# Fitting a minibinder to an enterococcal PTS EIIA domain

This site mixes exposed nonpolar side chains with polar groups and open loop backbone. A binder has to cover the greasy patches while offering partners to the polar atoms it cuts off from water. The target is a PTS EIIA type-4 domain-containing protein from Enterococcus, possibly just one domain of it, and the binder has 85 residues.

Target sequence: MDNRIGVLLASHGRFAQEALNSLKMILGDIENMGAVALEPGTDLNGFVEIMEDGIRALNTEEGLVIFCDIFGGTPSNAAAMILMKNKEAKYMAYSGLNLGILLEIAHCRNQSISKVEEKVDEVLPLTLKKIELAKSGVKSSELEEEL

Starting binder: GLSREDKARLLRRAIAIVERYRAASDKPEFREKAGFMIALLRQNLAMVESGQIIAESDLRDFLQFLRDYIGPHGNPEDFDELLRQ

Co-folded model of the target and the binder:
């Protein structure tokens, strides 16, 4: 199955690469997805170049989605510069690197950039959920015995 | 280290500088570039004001980038004061 949309993950340090490694652990081999790392000593201009190199290694004819680790960091600012430099391309970027979202967009990378955006919007509320114990109709017998 | 309020103050000052340069220019390409940078700075400012942590090193990289990218269209020394904070 052709992966028609490139995905680039960008982060301070190895976070993006390890997210990609975790994704591969779950889904097996993944094509047309890459990761780049901001290392100490690399400034914003330098990271733009690193991201551009990462993009060149991808097939972006049907679009590009960039995921950055945090908003306002150098990776997200570099992504913004890339969007500005490529206003006519089907490029978009998100701040927030989340394994749940990556799993979902992996399933729609052979569609359109607008479908990827729709999927992100759909699943975003479900990506951070407090684990709650299900309530049952039976109360804790230990607490009742103590009362 | 810079407090969240210090970071917000630096972003507001950077916005003011770029707005001033944009208002003074009649070159369409620069006005568009400046407009984009103002929008990005305002997004960063909104996040800081809402409690988002922006790393001090990332903010300094951004201000240095502005000095190099926008500064030549006015006076890059306007950004030097921000970078000294």
């Amino acid at each position: 199955m052709d992966n028609r949309i490139g995905v680039l993950l960008a982060s301070h340090g190895r976070f993006a690469q390890e997210a990609l490694n975790s994704l591969k652990m779950i889904l097996g081999d993944i094509e047309n997805m890459g990761a780049v790392a901001l290392e100490p000593g690399t400034d914003l201009n330098g990271f733009v170049e690193i991201m551009e190199d990462g993009i060149r290694a991808l097939n972006t004819e049907e679009g590009l989605v960039i995921f950055c680790d945090i908003f306002g960091g150098t990776p997200s600012n570099a992504a913004a510069m890339i969007l500005m430099k490529n206003k006519e391309a089907k490029y978009m970027a998100y701040s927030g690197l989340n394994l749940g979202i990556l799993l979902e967009i992996a399933h729609c990378r052979n569609q359109s950039i607008s479908k990827v955006e729709e999927k992100v919007d759909e699943v975003l509320p479900l990506t951070l959920k407090k684990i709650e114990l299900a309530k049952s109709g039976v109360k804790s017998s230990e607490l009742e015995e103590e009362l | 280290g810079l407090s969240r309020e210090d970071k917000a103050r630096l972003l507001r000052r950077a916005i003011a500088i770029v707005e001033r340069y944009r208002a003074a220019s009649d070159k369409p390409e620069f006005r568009e570039k400046a407009g984009f940078m103002i929008a990005l700075l305002r997004q960063n400012l909104a996040m800081v004001e809402s409690g988002q942590i922006i790393a001090e090193s990332d903010l300094r990289d951004f201000l240095q980038f502005l000095r190099d990218y926008i500064g030549p269209h006015g006076n890059p020394e306007d950004f030097d004061e921000l970078l000294r904070q």

All structures and binding changes here are computed, and none has been checked by measurement.

At the start, binder helix 2 runs from target K87 past target M84 and A80 to the loop holding target F71. Helix 3 meets target H12, T74, N77, L44, N45 and M81. Below, target residues are labelled as such, and all others are the binder's. Each step modifies the running best, initially the starting binder, and is compared with it.

## Step 1: Q43E + Y69E

What happens with a new glutamate on each contact helix?

Result: Predicted binding is about the same, and neither replacement is kept. E43 lies against target F71 as glutamine did. E69 gives up tyrosine's contact with target M81 and only grazes target N45, suggesting that the ring contributes little here.

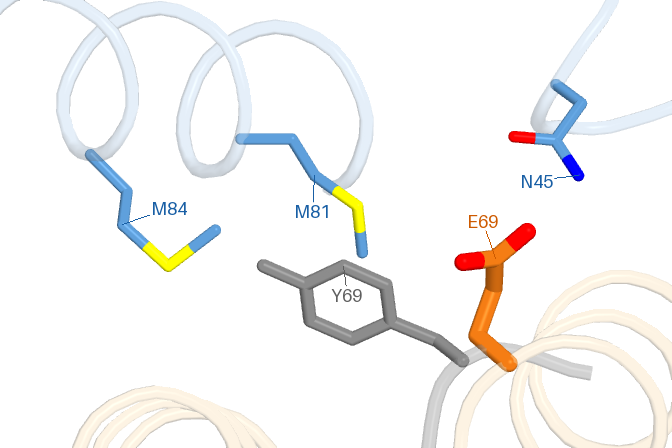
Y69E near target N45, M81 and M84, with the old side chain gray, the new one orange and target residues blue, as in all close-ups. Here and below, any dashes link polar atoms that lie close in one sampled model; the text follows the consensus of the predictions, so the two can differ.

## Step 2: F36H + D68N

How do a more polar ring in helix 2 and a neutral amide in helix 3 fare?

Result: The pair leaves predicted binding essentially unchanged and is not kept. H36 retains target M84 but loses target A80, while M37 and L40 also settle against that methionine, perhaps compensating. Position 68 has no lasting target contact in either form.

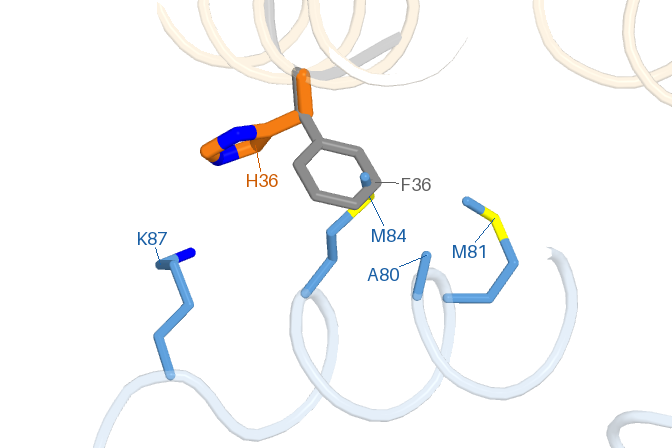
F36H beside target A80, M81, M84 and K87.

## Step 3: E32D + F36V

What follows from shortening two side chains in helix 2?

Result: This is predicted to weaken binding, so the starting binder stays. Aspartate, one carbon shorter than glutamate, loses the salt bridge to target K87. V36 keeps target M84 but not target A80, and Y69 leaves target M81. Any of these losses could contribute.

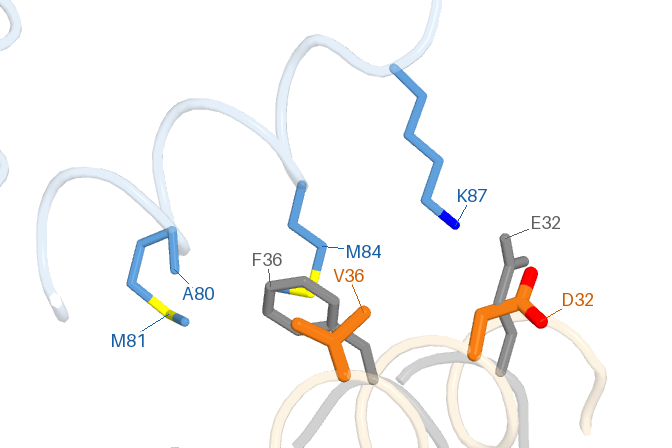
F36V and E32D with target A80, M81, M84 and K87.

## Step 4: E32K + D58P

What if lysine and proline replace two acids?

Result: Binding is predicted to weaken, and both are discarded. K32 cannot form a salt bridge with the like-charged target K87. Proline lacks the carboxylate of D58, and the hydrogen bonds to target H12 and T74 disappear. The binder also shifts, losing contact with target A80 and separating Q43 from target F71.

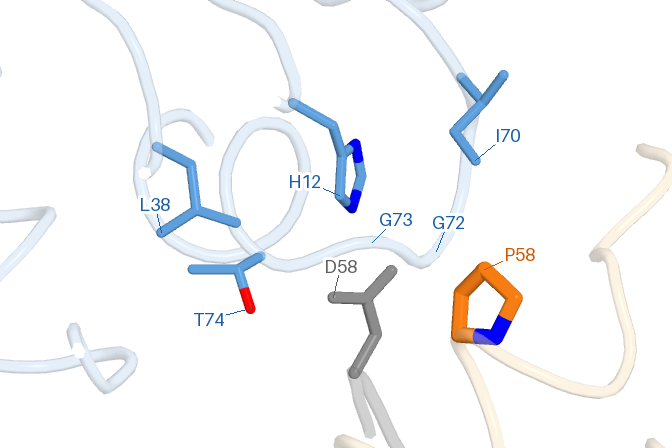
D58P among target H12, L38, I70, G72, G73 and T74.

## Step 5: E32D + I54V

What does trimming one carbon from each of two side chains do?

Result: The trimming is predicted to weaken binding and is not adopted. D32 again misses target K87, and V54, in the loop before helix 3, only brushes target G72, where isoleucine rested. Both keep their chemical character, so lost reach is a plausible cause.

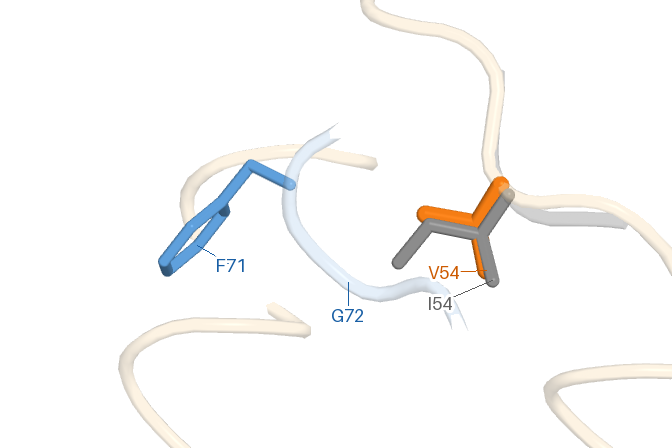
I54V next to target F71 and G72.

## Step 6: E32W + Q43F

How does helix 2 fare with two more aromatic rings?

Result: The rings are predicted to weaken binding, leaving the running best unchanged. W32 trades the salt bridge for contact with target M84, and F43 meets target F71, as glutamine already did. Nearby contacts rearrange too, but the added nonpolar surface apparently fails to repay what is lost.

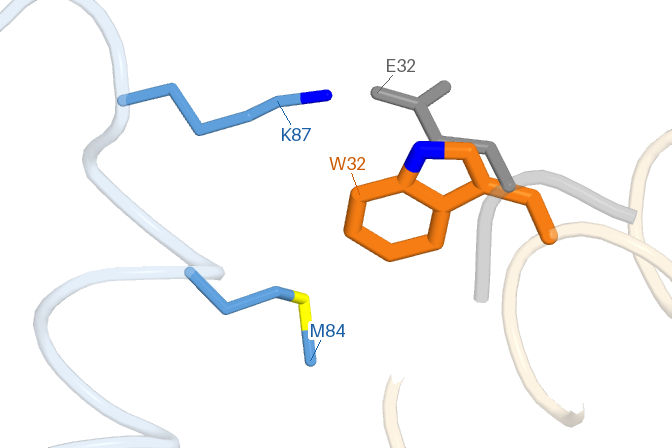
E32W alongside target M84 and K87.

## Step 7: N44L + S57R

What do leucine and arginine do in place of two small polar residues?

Result: Together they are predicted to strengthen binding, and this design becomes the running best. N44 in helix 2 only skimmed the target, whereas leucine sits against target G72, a glycine whose backbone is open to close approach. S57 in helix 3 had no lasting contact, but the long arginine reaches target L38.

F36, M37 and F62 gain contacts with target M81, M84 and L44 respectively, while I54 leaves target G72 and Y69 leaves target M81. Broader coverage may explain the gain, though neither replacement can be credited alone.

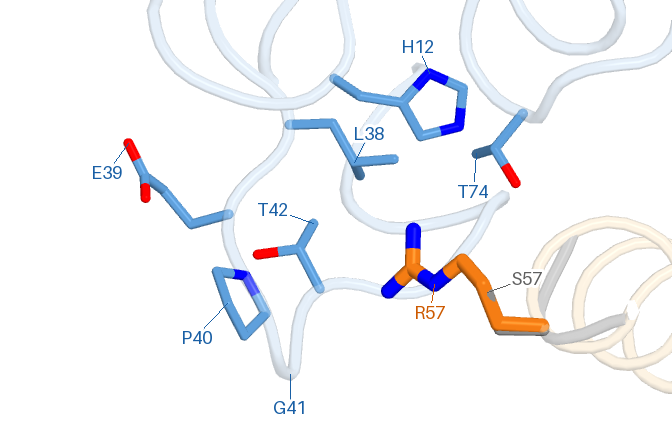
S57R with target H12, L38, E39, P40, G41, T42 and T74.

## Step 8: F36H + R57K

What happens with histidine at 36 and a different positive residue at 57?

Result: The combination is predicted to weaken binding and is dropped. H36 holds only target M84, and K57 leaves target L38, hardly reaching target G41 and T42. Hydrogen bonds from D58 to the target T74 backbone and from D61 to that threonine also vanish. Since F36H was tolerated in step 2, suspicion falls on lysine, which is shorter and lacks arginine's flat guanidinium group.

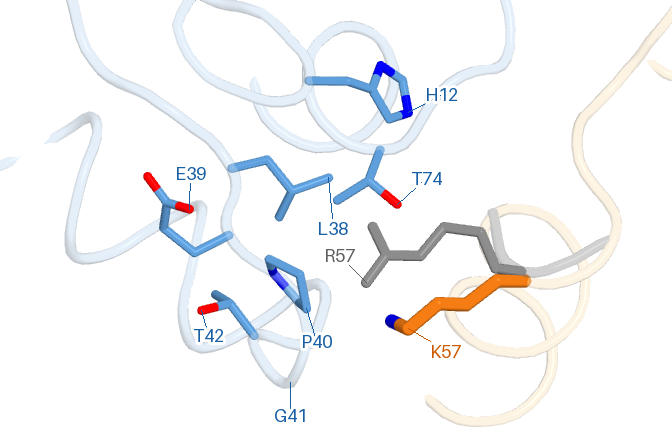
R57K with target H12, L38, E39, P40, G41, T42 and T74.

## Step 9: F36V + M47A

How do two smaller nonpolar residues in helix 2 perform?

Result: Predicted binding holds roughly steady, and the running best stays. V36 loses target A80 and M81 but keeps target M84. Alanine still touches target F71, which gains the binder's L44 as a neighbour and loses Q43. This tolerance of valine points toward E32D as the likelier problem in step 3.

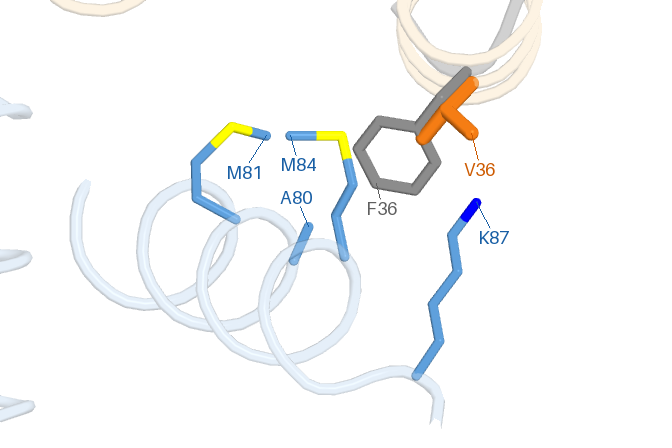
F36V facing target A80, M81, M84 and K87.

## Step 10: F36Y + F65L

What if one phenylalanine gains a hydroxyl and another becomes leucine?

Result: These replacements are predicted to weaken binding and are set aside. Y36 moves from target A80 and M81 toward target K87, keeping target M84, which M37 and Y69 both leave. In helix 3, L65 retains target L44 and M81 but loses target N45. Leucine may cover this patch less fully than a flat ring.

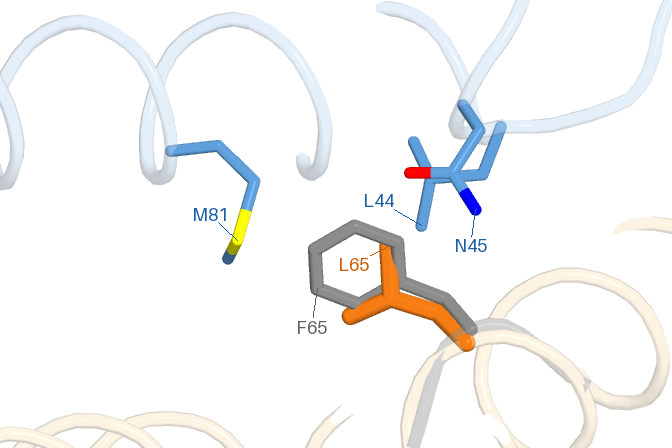
F65L against target L44, N45 and M81.

## Step 11: M37L + M47K

What do leucine and lysine bring in place of two methionines in helix 2?

Result: The pair is predicted to strengthen binding and joins N44L + S57R in the running best. L37 contacts target M81, where methionine touched both that residue and target M84. K47 still lies along target F71 and adds a hydrogen bond to its backbone, and the binder's L44 now meets that residue too. Lysine suits such a spot, with a nonpolar stem for the ring and an amino tip for a carbonyl, but its share of the gain is unknown.

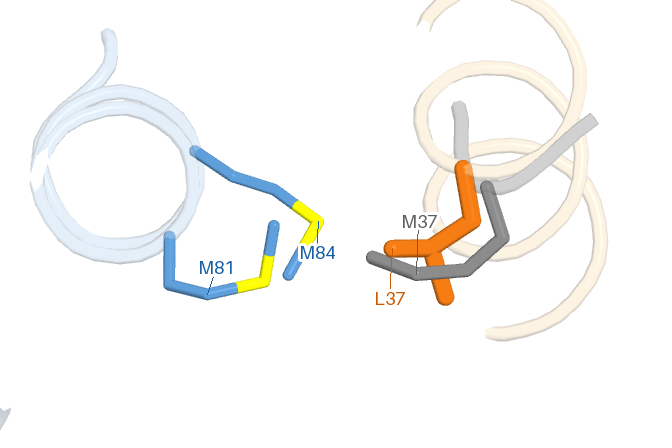
M37L near target M81 and M84.

## Step 12: Q43E + K47A

What happens with glutamate and alanine beside target F71?

Result: Little change in binding is predicted, and neither is carried forward. E43 draws back from the ring, while A47 touches it but cannot make lysine's hydrogen bond. That bond therefore seems dispensable, although new contacts of L40 with target A80 and I54 with target G72 may mask its loss.

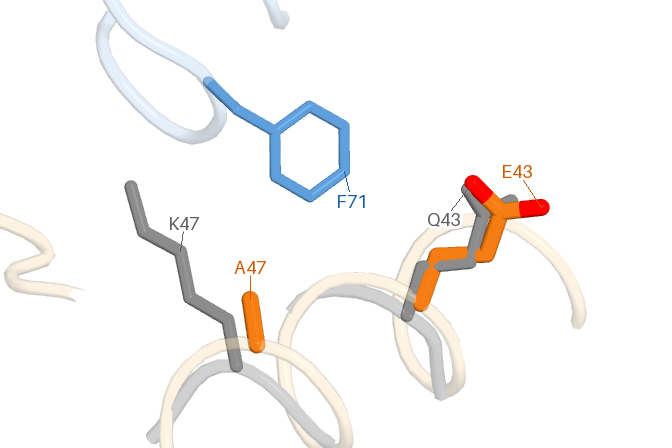
K47A and Q43E around target F71.

## Step 13: E32Y + K47L

How do tyrosine and leucine compare with two charged residues?

Result: They are predicted to weaken binding, so E32 and K47 remain. Y32 touches target M84 and K87 and hydrogen bonds to the methionine's backbone, but forms no salt bridge. L47 keeps target F71 without the hydrogen bond. Step 12 tolerated losing that bond, making the salt bridge the likelier cost.

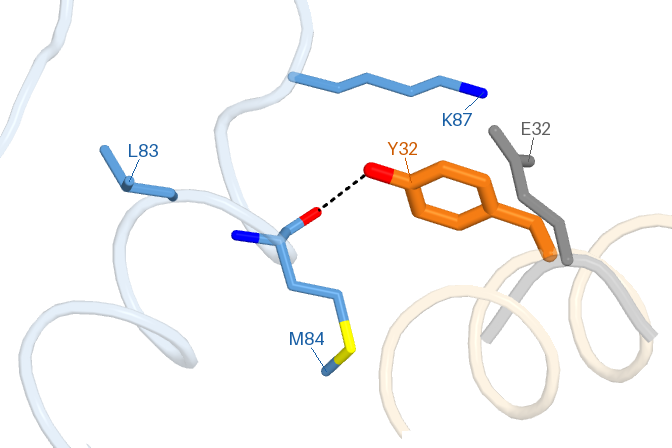
E32Y beside target L83, M84 and K87.

## Step 14: A55P + F62L

What follows from proline in the loop and leucine in helix 3?

Result: Binding is predicted to weaken, and the running best stands. P55 gains a contact with target I70 that alanine lacked. L62 keeps target L44 but loses target N77, and neighbouring D61 loses its hydrogen bond to target T74. The missing ring or the stiffer loop could be unsettling helix 3.

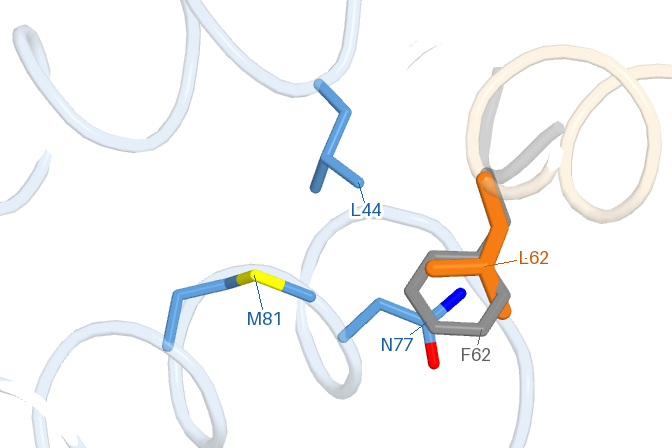
F62L with target L44, N77 and M81.

## Step 15: F36Y + L44N

What if position 36 takes tyrosine while 44 returns to asparagine?

Result: Predicted binding is much as before, and the pair is not kept. Y36 swaps target A80 for target K87, and N44 has only glancing contact with target F71, while L37 and L40 pick up contacts. In hindsight, F65L looks the likelier cost in step 10, and S57R the likelier benefit in step 7.

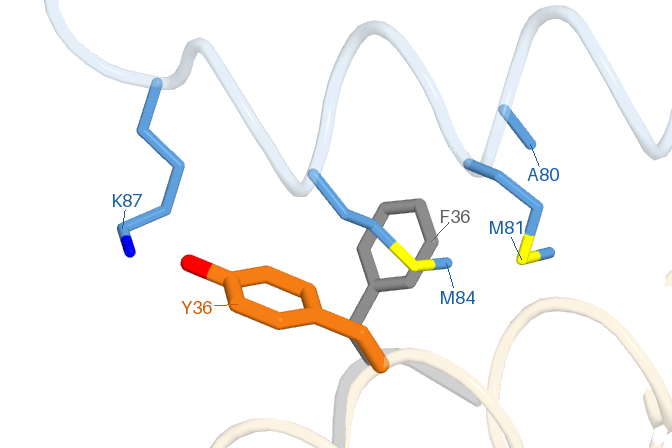
F36Y near target A80, M81, M84 and K87.

## Step 16: K33Y + F65S

What happens when helix 2 gains a ring and helix 3 gives one up?

Result: The exchange is predicted to weaken binding and is discarded. Y33 rests on target M84 as lysine did. S65 still touches target L44 but loses target M81, and both S65 and D68 hydrogen bond to target N45. These polar contacts apparently cannot replace a broad nonpolar face.

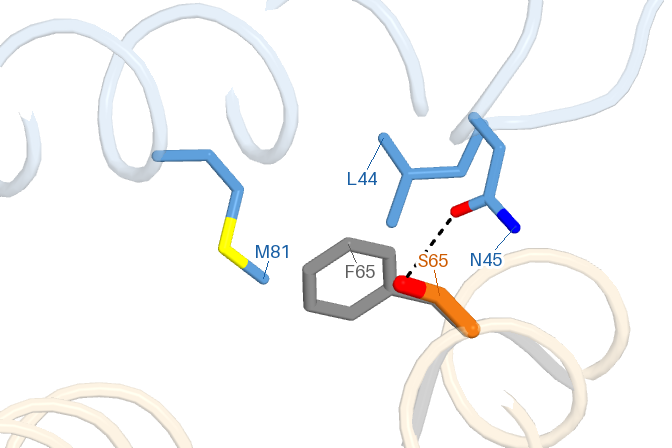
F65S facing target L44, N45 and M81.

## Step 17: E32D + D58P

How does the running best respond to aspartate at 32 and proline at 58?

Result: This pair is predicted to weaken binding sharply and is not retained. D32 scarcely reaches target K87. P58 touches target G73 but makes none of aspartate's hydrogen bonds to target H12 and T74, and D61 also releases that threonine. Polar anchoring is lost on both helices, which may explain the size of the drop.

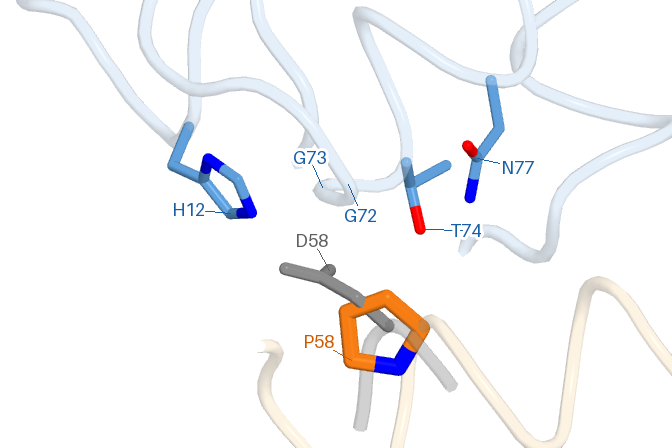
D58P among target H12, G72, G73, T74 and N77.

## Step 18: L44N + D58E

What does asparagine at 44 do alongside a longer acid at 58?

Result: The replacements are predicted to weaken binding greatly, and neither is kept. N44 again sits loosely by target F71. E58 preserves aspartate's contacts with target H12, G73 and T74, yet D61 loses its hydrogen bond. L44N was tolerated in step 15, so the extra carbon at 58 is the main suspect, though the contacts do not explain so large a drop.

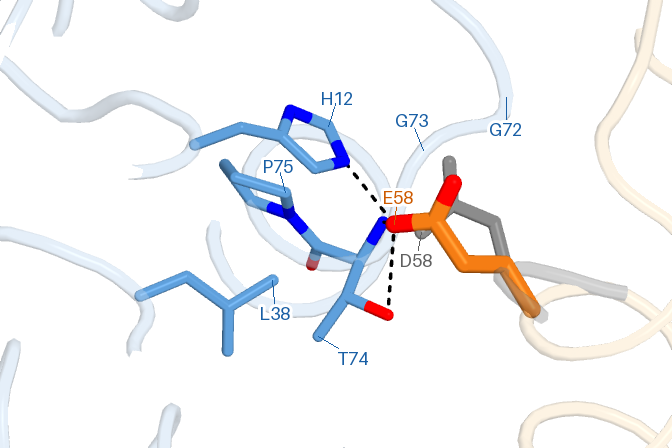
D58E with target H12, L38, G72, G73, T74 and P75.

## Step 19: L40I + D61F

What happens with isoleucine in helix 2 and phenylalanine in helix 3?

Result: They are predicted to weaken binding severely and are dropped. The variant cannot be placed reliably on the target, so its contacts are unknown. L40 lay loosely near target F71, N77, A80 and M81, while D61 hydrogen bonded to target T74. A bulky ring cannot make that bond and might crowd the site, but isoleucine's branching could also matter.

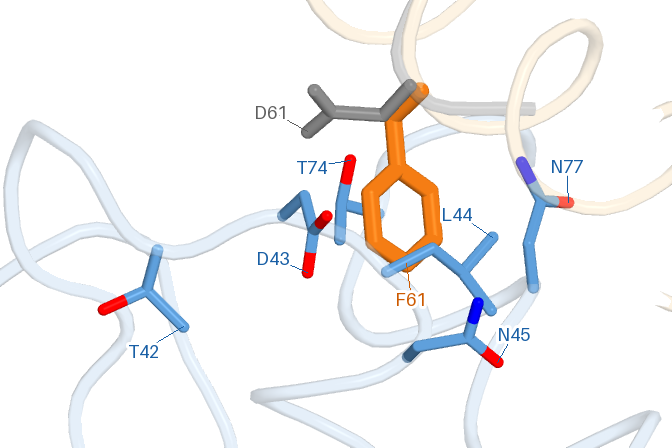
D61F, laid onto the earlier design's pose, with target T42, D43, L44, N45, T74 and N77.

## What this target wants from a binder

The best design overall comes from step 11 and carries M37L + N44L + M47K + S57R. Its modelled interface is confident, and it is predicted to bind far more strongly than the starting binder.

Final binder: GLSREDKARLLRRAIAIVERYRAASDKPEFREKAGFLIALLRQLLAKVESGQIIAERDLRDFLQFLRDYIGPHGNPEDFDELLRQ

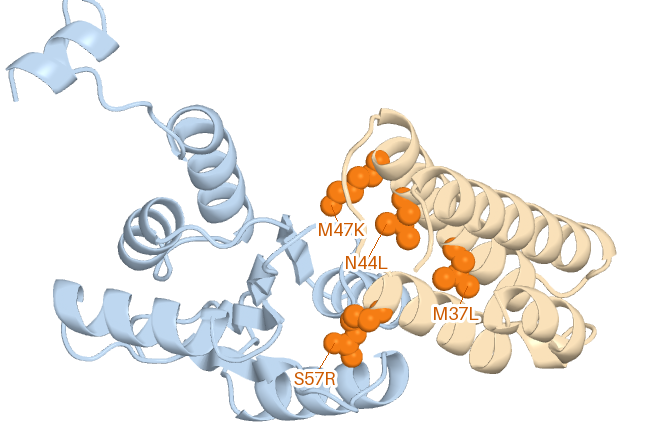
The whole final complex, with the target pale blue, the binder pale orange and side chains that differ from the start as orange spheres.

Because replacements come in pairs, preferences at single positions are inferences. The predictions favor a polar anchor on helix 3: aspartate at 58 for target H12 and T74, aspartate at 61 for target T74, and arginine at 57, which hydrogen bonds to the target T42 backbone in the final model. Beside it they favor phenylalanines at 62 and 65, covering target L44, N45, N77 and M81. On helix 2 they favor glutamate at 32, with the charge and length to pair with target K87.

Leucine at 37 against target M81, and leucine at 44 and lysine at 47 against target F71, belong to the favored design, although 44 and 47 accept alternatives. Positions 36, 43 and 69 also appear forgiving.

The predictions argue against shortening, reversing or removing the acid at 32, shrinking the rings at 62 and 65, or substituting lysine at 57. Above all, they favor leaving D58 and D61 alone, since every large predicted loss involves replacing one of them, even when the charge is preserved.